# Redesigning a minibinder against an FMN-binding domain-containing protein

The target is an FMN-binding domain-containing protein from the FCB group of bacteria.

Target sequence: MTLALAVLLLTAQNPAAPPAKLVASIARLFGPGTRVDTLRVDTASVLRVSRADSLLGFAAVGNVLGKDQPITFLVAIDPADRLKDVDILVYREPYGGEVAYEPWRRQFRGKSAGDSLRVGKEIRSISGATISVHAVTRGVRRMLSDLTAWHQSGAIR

Starting binder: ESFTILAIDGFADLLVNNPDLAAGFRRAGFNIPPRDGDRRRQRRRLRRRLRRLMREQGLDADDPAFFLFTFRGQLYAVPLD

Backbone model:
């Protein structure tokens, strides 16, 4: 008898399972009923998100140094290389976590690699979170540029 | 490496369309609720019963809670929040 019935593998703690925060972010940004495939490009991993074999977009996880600790964030783009959203997956400092709040993050929606994406221009700062605001904005700008270039070159598709 | 994020309604449909999966869940102690015309109530019942199954199996999910299972070599993630 095969163990094709995987109910015996009902562990939320499977070591090969994706991190819960990543799954939550993808579900929120792309909706449920989606397949996520990991693509390797250069030294990076890119998540290809699809529904019923139709591409919904790409996502990638990055790290930037805040004041003293890394900030782990996610960037998601649609098939037209526009930002769908930015999400903060892990924040490790007592101050500056306001970068995770939707009102600040929504400033990125709809932007593309051709936009400046600079604090003080398109992206407002947060009083008391300036270091984290600059770090995340720079990380998002770099990752959007990379995802866009890989998509346009065909390195991800 | 891949996985499928499956809405709670999609999980319900998968059970209906795959009797062998449904039987496996029943053997694990999952009480599959009958179909309900009230979709919101059905989602709440399914979520509660999935959380109960996890608890009975000694699995306390972190927040957000996801129910993970493998079926025919495919990994599925069902959000429970």

All structures and binding changes here are computed predictions, not laboratory measurements.

## Round 1: Leu6Tyr, Gly24Ala and Ala28Glu

The starting binder is the first template, the design on which substitutions are made. Its Leu6 grazes target Pro32 and Gly33, while Gly24 and Ala28, in its second helix, brush target Leu5 and Leu10, respectively.

The three substitutions are predicted to weaken binding, so the template stays. No reliable pose emerges, though a charged glutamate may sit poorly beside a leucine.

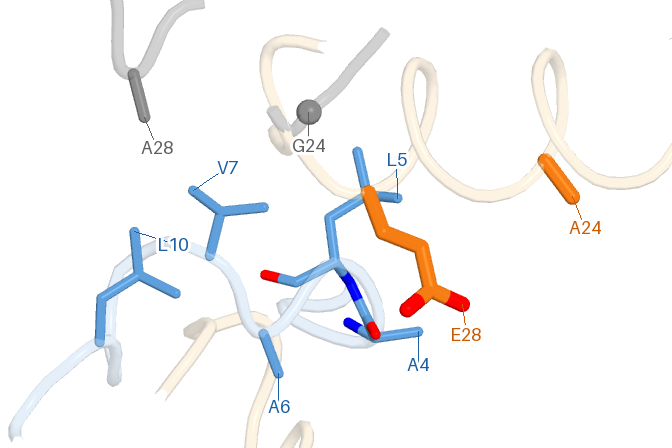
Gly24Ala and Ala28Glu overlaid on the template pose near target Leu5 and Leu10, with old side chains gray, new ones orange and target residues blue. Throughout, dashed lines are the polar contacts of just the one model drawn; the text goes by what most predictions agree on, which may be fewer bonds.

## Round 2: Glu1Pro and Leu59Asn

Binder Glu1 makes a backbone hydrogen bond with target Thr38 and a salt bridge with target Arg40. Leu59, in a binder loop, skims target Ala12.

This variant is expected to bind about as strongly, and the template is kept. Pro1 loses the salt bridge but still hydrogen-bonds to target Thr38, and Asn59 rests against target Thr11. The salt bridge seems dispensable, unless the new contact compensates.

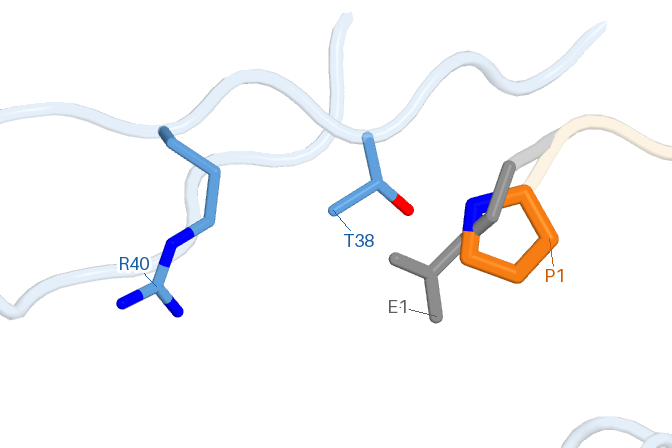
Glu1Pro beside target Thr38 and Arg40.

## Round 3: Ala28Arg, Leu68Phe and Phe71Trp

Binder Ala28 lies at the edge of target Leu10. In the binder's second strand, Leu68 lightly touches target Leu9, Thr11 and Ala17, and Phe71 has no consistent partner.

The prediction is impaired binding, and the variant is dropped. All three side chains grow, so crowding is possible, but there is no dependable pose to check.

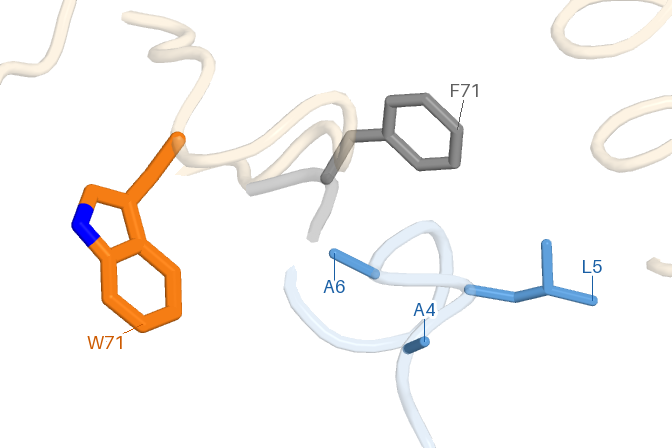
Phe71Trp overlaid on the template pose near target Ala4, Leu5 and Ala6.

## Round 4: Glu1Asp and Ile5Met

Binder Glu1 bonds with target Thr38 and Arg40. Ile5, in the first strand, nestles against target Val23, Ile26 and Ala27, while its backbone hydrogen-bonds to target Gly33 and Thr34.

After these substitutions, predicted affinity is much lower, and neither is kept. The pose becomes uncertain. Since position 1 has already tolerated proline, suspicion falls on methionine, which lacks isoleucine's branched shape and strong preference for strands.

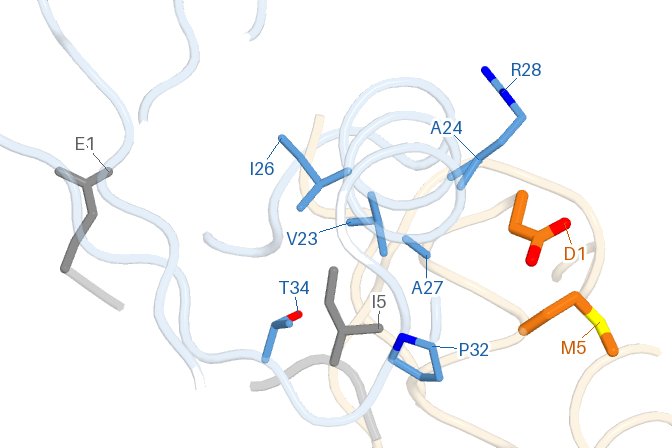
Ile5Met and Glu1Asp overlaid on the template pose, with target Val23, Ile26 and Ala27.

## Round 5: Asp20Met and Phe25Val

In the binder's second helix, Asp20 leans on target Leu5 and Phe25 on target Leu10.

The pair is predicted to weaken binding greatly and is discarded. No clear pose results. Valine has less reach than phenylalanine and favors helices less, which could loosen this hydrophobic contact, but Asp20Met may also contribute.

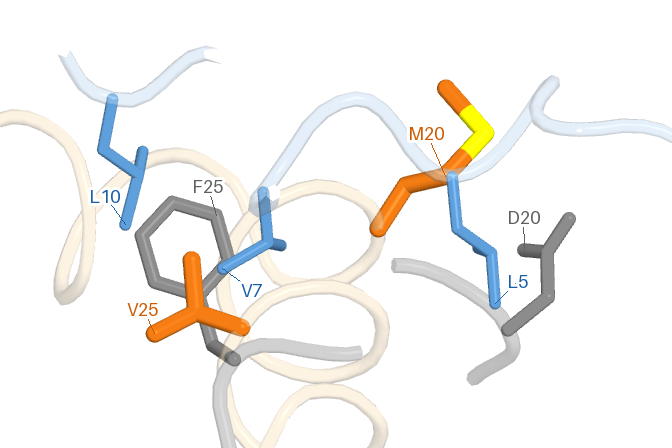
Phe25Val and Asp20Met overlaid on the template pose near target Leu5, Val7 and Leu10.

## Round 6: Phe69Gln and Leu75Tyr

Binder Phe69, in the second strand, grazes target Leu9. Leu75, in the third, just reaches target Pro18.

The variant is expected to bind far less strongly, leaving the template in place. It has no trustworthy pose, and such faint contacts hardly explain the loss. These hydrophobic residues may support the binder's own fold.

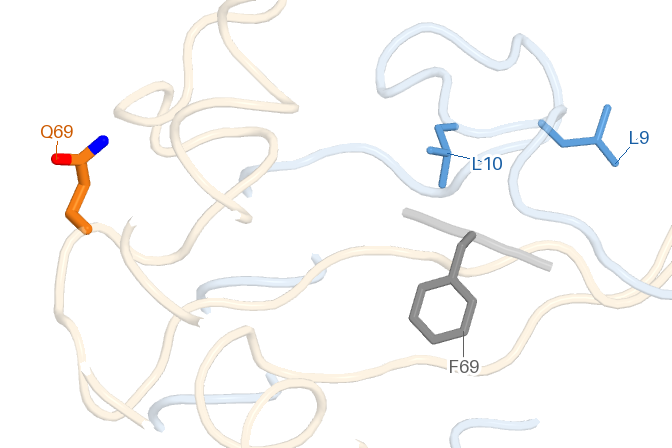
Phe69Gln overlaid on the template pose near target Leu9 and Leu10.

## Round 7: Thr4Ile and Pro79Leu

Binder Thr4, in the first strand, brushes target Thr34 and Arg35. Pro79, in the third strand, makes no lasting target contact.

The model predicts greatly improved binding, and this variant becomes the template. Ile4 now lies against target Arg35, whose long carbon stem can suit a nonpolar neighbor, and Leu79 meets Ala27 on the target helix. Replacing proline also restores a backbone NH, which may steady the strand. Either substitution, or both, could account for the gain.

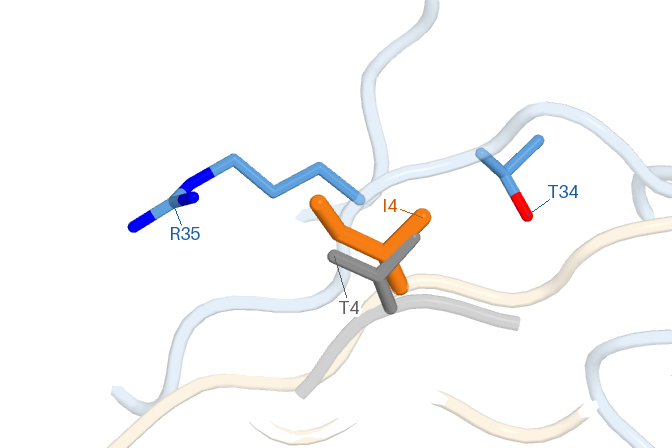
Thr4Ile beside target Thr34 and Arg35.

## Round 8: Leu59Gly, Leu68Arg and Phe69Trp

In the new template, Leu59 rests on target Ala12 and Leu68 on target Thr11, which binder Phe69 also grazes.

With these substitutions, expected affinity is far lower, and none is retained. The binder shifts: Gly59 and Trp69 have no stable partners, and Arg68 only skims target Pro19. Binder Ile5 gains target Val23, but binder Phe3 and Leu75 both lose target Pro18. Reduced nonpolar packing along the target's loop is a likely cause.

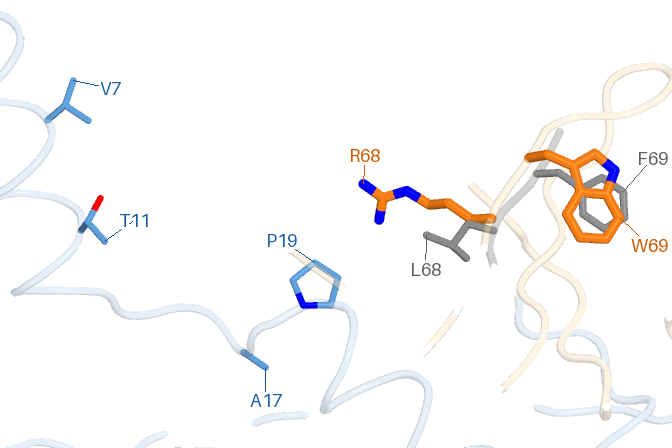
Leu68Arg and Phe69Trp near target Val7, Thr11, Ala17 and Pro19.

## Round 9: Glu1Gln and Ile4Gln

Binder Glu1 holds target Thr38 through its backbone, and Ile4 lies along target Arg35.

The two glutamines are predicted to weaken binding and are not adopted. Gln1 preserves the backbone bond, whereas Gln4 only brushes target Thr34 and Arg35, as threonine did. This suggests that position 4 benefits from a nonpolar side chain.

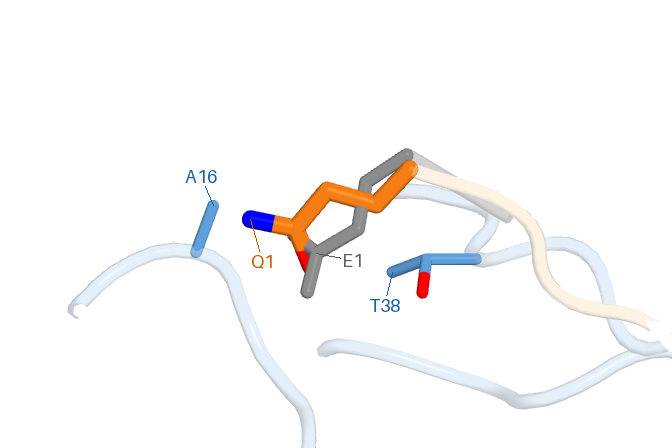
Glu1Gln near target Ala16 and Thr38.

## Round 10: Phe3Gln and Ile5Gln

Binder Phe3 sits against target Pro18, Val23 and Val36, and Ile5 against target Ile26 and Ala27. Their backbones hydrogen-bond to target Val36, Gly33 and Thr34.

This variant is expected to bind much less strongly and is set aside. No convincing pose remains. Glutamine could make the same backbone bonds, so the likely problem is burying polar amides against a hydrophobic patch.

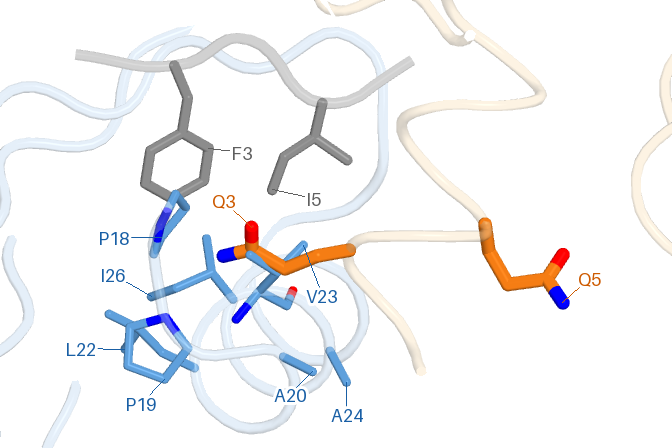
Phe3Gln and Ile5Gln overlaid on the template pose near target Pro18, Val23 and Ile26.

## Round 11: Ile5Val and Phe69Met

Binder Ile5 contacts Ile26 and Ala27 on the target helix, while binder Phe69 only grazes target Thr11.

The computed result is severely impaired binding, so the template stands. The pose is unresolved. Valine is one carbon shorter than isoleucine and may leave a gap, but losing the Phe69 ring could matter as much.

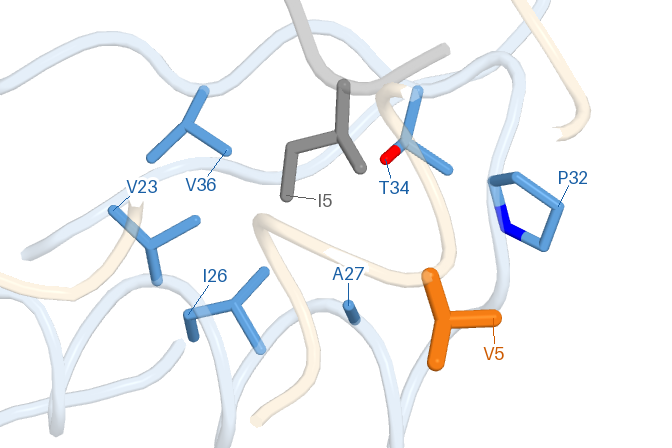
Ile5Val overlaid on the template pose near target Val23, Ile26 and Ala27.

## Round 12: Leu68Phe and Leu79Pro

Binder Leu68 touches target Thr11, and Leu79 touches target Ala27. The second substitution restores the starting residue.

Afterward, modelled affinity is much lower, with no reliable pose, and both leucines stay. Proline may disrupt the third strand, but Leu68Phe also featured in the loss in round 3, so this does not isolate the value of Leu79.

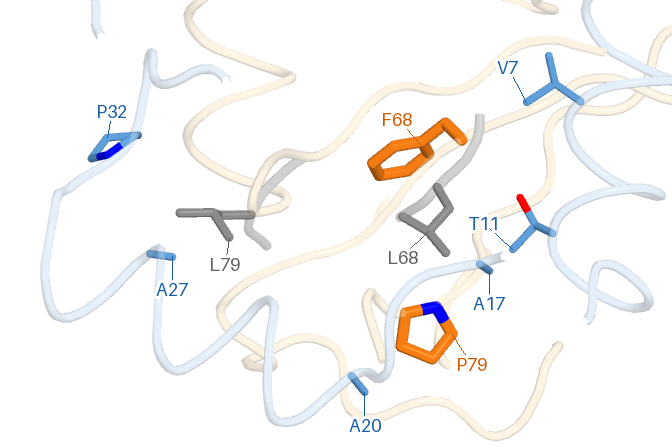
Leu79Pro and Leu68Phe overlaid on the template pose, with target Thr11, Ala17 and Ala27.

## Round 13: Ser2Pro and Leu59Phe

Binder Ser2 hydrogen-bonds to target Arg35 and sits against target Asp37. Binder Leu59 rests on target Ala12.

These substitutions are predicted to weaken binding, and the template is unchanged. Pro2 touches target Arg35 without the hydrogen bond, and binder Glu1 loses its backbone bond to target Thr38. Phe59 moves to target Leu10, and binder Leu53 and Phe67 pick up target Leu9. The added packing apparently cannot offset a frayed strand pairing.

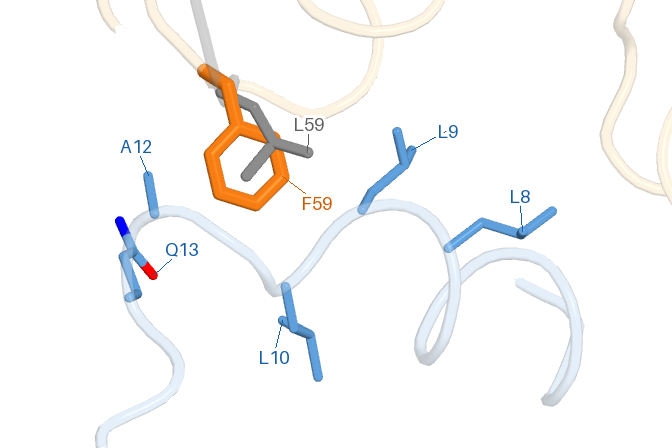
Leu59Phe near target Leu9, Leu10 and Ala12.

## Round 14: Leu21Ile and Phe69Ser

Leu21, in the binder's second helix, has no regular target contact, and Phe69 skims target Thr11.

The variant is expected to bind far more weakly and is dropped. It yields no dependable pose, and the contacts offer little explanation. As in round 6, removing the Phe69 ring may disturb the binder's own packing.

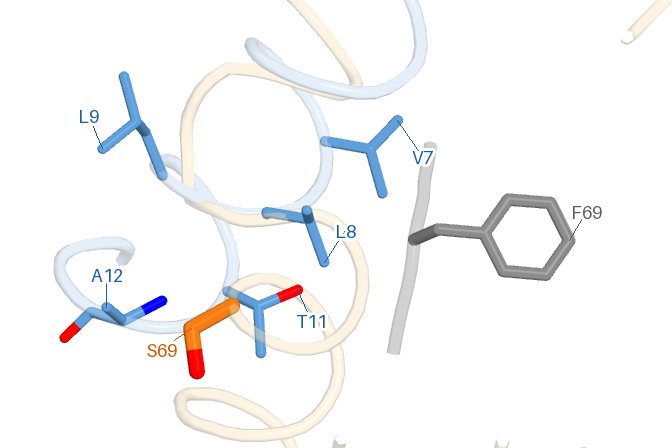
Phe69Ser overlaid on the template pose near target Leu8, Leu9 and Thr11.

## Round 15: Phe3Met and Ala28Met

Binder Phe3 spans target Pro18, Val23 and Val36. Ala28 has no steady partner in this template.

The prediction is poorer binding, so neither methionine is kept. In a shifted pose, Met3 retains both target valines and its backbone bond but misses Pro18. Met28 reaches target Leu5, and binder Ile5 gains target Val36. A flexible chain may cover this patch less well than a broad ring.

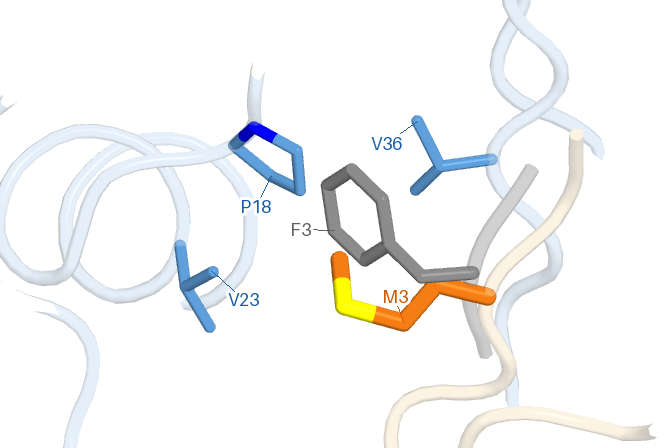
Phe3Met beside target Pro18, Val23 and Val36.

## Round 16: Phe3Val and Phe69Leu

Binder Phe3 again starts against target Pro18, Val23 and Val36, with Phe69 at the fringe of target Thr11.

After both substitutions, predicted affinity is lower, and the template stays. Val3 keeps only its packing and backbone bond with target Val36, and Leu69 has no steady contact. As the pose shifts, binder Ile5 trades target Ala27 for Val36, while binder Leu59 and Leu75 lose target Ala12 and Pro18. Valine seems too short to span the patch.

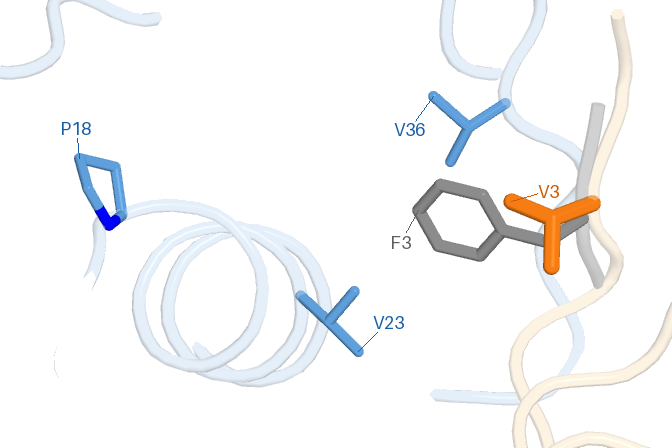
Phe3Val beside target Pro18, Val23 and Val36.

## Round 17: Glu1Arg and Leu6Tyr

Binder Glu1 makes its backbone bond to target Thr38, and Leu6 grazes target Pro32 and Gly33.

The pair is predicted to weaken binding and is not carried forward. Both new residues keep the old contacts. Binder Phe25 gains target Val7, and binder Leu59 moves from target Ala12 to Thr11. These small changes do not explain the loss.

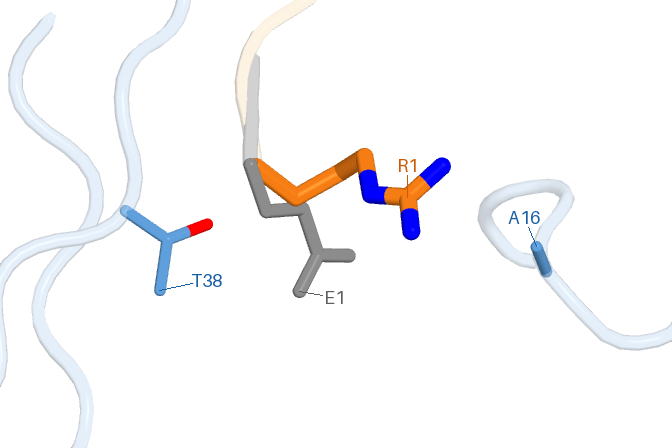
Glu1Arg near target Ala16 and Thr38.

## Round 18: Gly24Ala and Phe66Leu

Binder Gly24 has no consistent target contact. Phe66, in the second strand, presses against Ala20 and Val23 of the target helix.

This variant is predicted to bind more strongly and becomes the template. Leu66 keeps both partners and adds target Pro19, while Ala24 just touches target Met1. The pose shifts: binder Glu1, Phe3 and Ile5 gain target Gln13, Leu10 and Val23, respectively, while contacts with target Pro18, Ala27 and Ala12 are lost.

Leucine may fit the start of the target helix better, and alanine may stabilize the binder's helix. Gly24Ala was also part of the loss in round 1, so its own contribution is uncertain.

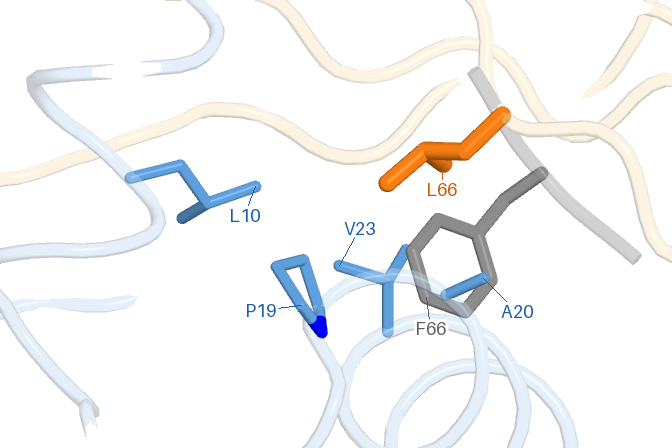
Phe66Leu near target Pro19, Ala20 and Val23.

## Round 19: Ala7Asp, Gln57Arg and Leu68Val

Ala7, in a binder loop, rests on target Pro32, and Gln57, in the third helix, on target Leu3. Binder Leu68 now contacts target Ala6, Val7 and Leu10.

The model predicts improved binding, and all three substitutions are kept. Asp7 stays on target Pro32, Arg57 grazes target Leu10, and Val68 settles against target Thr11 and Ala17. In the shifted pose, binder Phe3 returns from target Leu10 to Pro18, while binder Glu1 and Phe25 release target Gln13 and Met1.

Compact, strand-favoring valine may suit position 68, where variants with bulkier phenylalanine or arginine fared poorly, but the credit cannot be divided among the three.

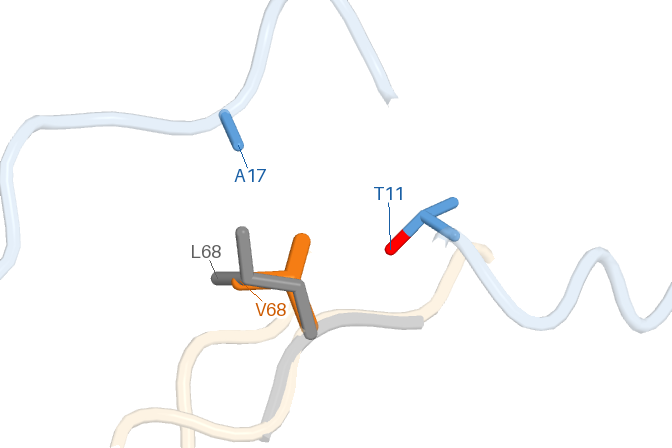
Leu68Val beside target Thr11 and Ala17, with the previous binder overlaid on the new pose.

## The final design

The round 19 variant is the best overall, with a confidently modelled interface and much stronger predicted binding than the start. It carries Thr4Ile, Ala7Asp, Gly24Ala, Gln57Arg, Phe66Leu, Leu68Val and Pro79Leu.

Final binder: ESFIILDIDGFADLLVNNPDLAAAFRRAGFNIPPRDGDRRRQRRRLRRRLRRLMRERGLDADDPALFVFTFRGQLYAVLLD

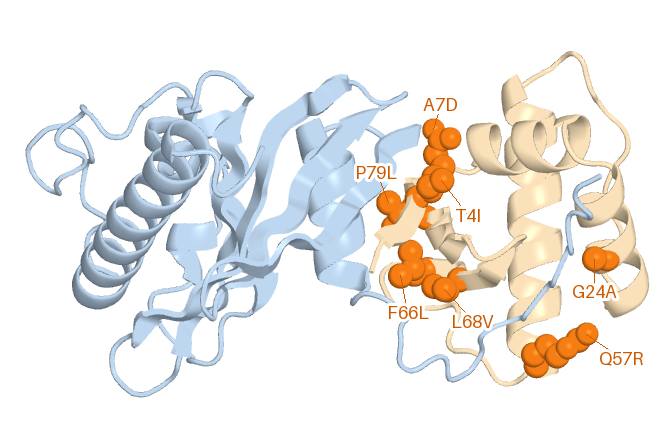
The final complex, with the target pale blue, the binder pale orange and side chains that differ from the start as orange spheres.

## What this target wants from a binder

The predictions favor a first strand whose backbone, at binder positions 1, 3 and 5, pairs with the target from Gly33 to Thr38. Position 3 suits a broad aromatic ring over target Pro18, Val23 and Val36, and position 5 suits isoleucine against target Val23, Ile26 and Val36. Target Arg35 is well served by a hydrogen-bonding Ser2 and a nonpolar Ile4, while a salt bridge to target Arg40 appears optional.

Around this strand, they favor aliphatic side chains: binder Leu66 and Leu79 against the target helix at Ala20, Val23 and Ala24, and Val68 against target Thr11 and Ala17. Binder Phe25 and Phe69, which both end up on target Leu8, seem worth keeping; every variant replacing either is predicted to bind more weakly.

The predictions argue against polar or smaller residues at binder positions 3 and 5, proline at 2 or 79, tyrosine at 6, and long or bulky side chains at 28 and 68. Because substitutions were always made in groups, each of these preferences remains an inference.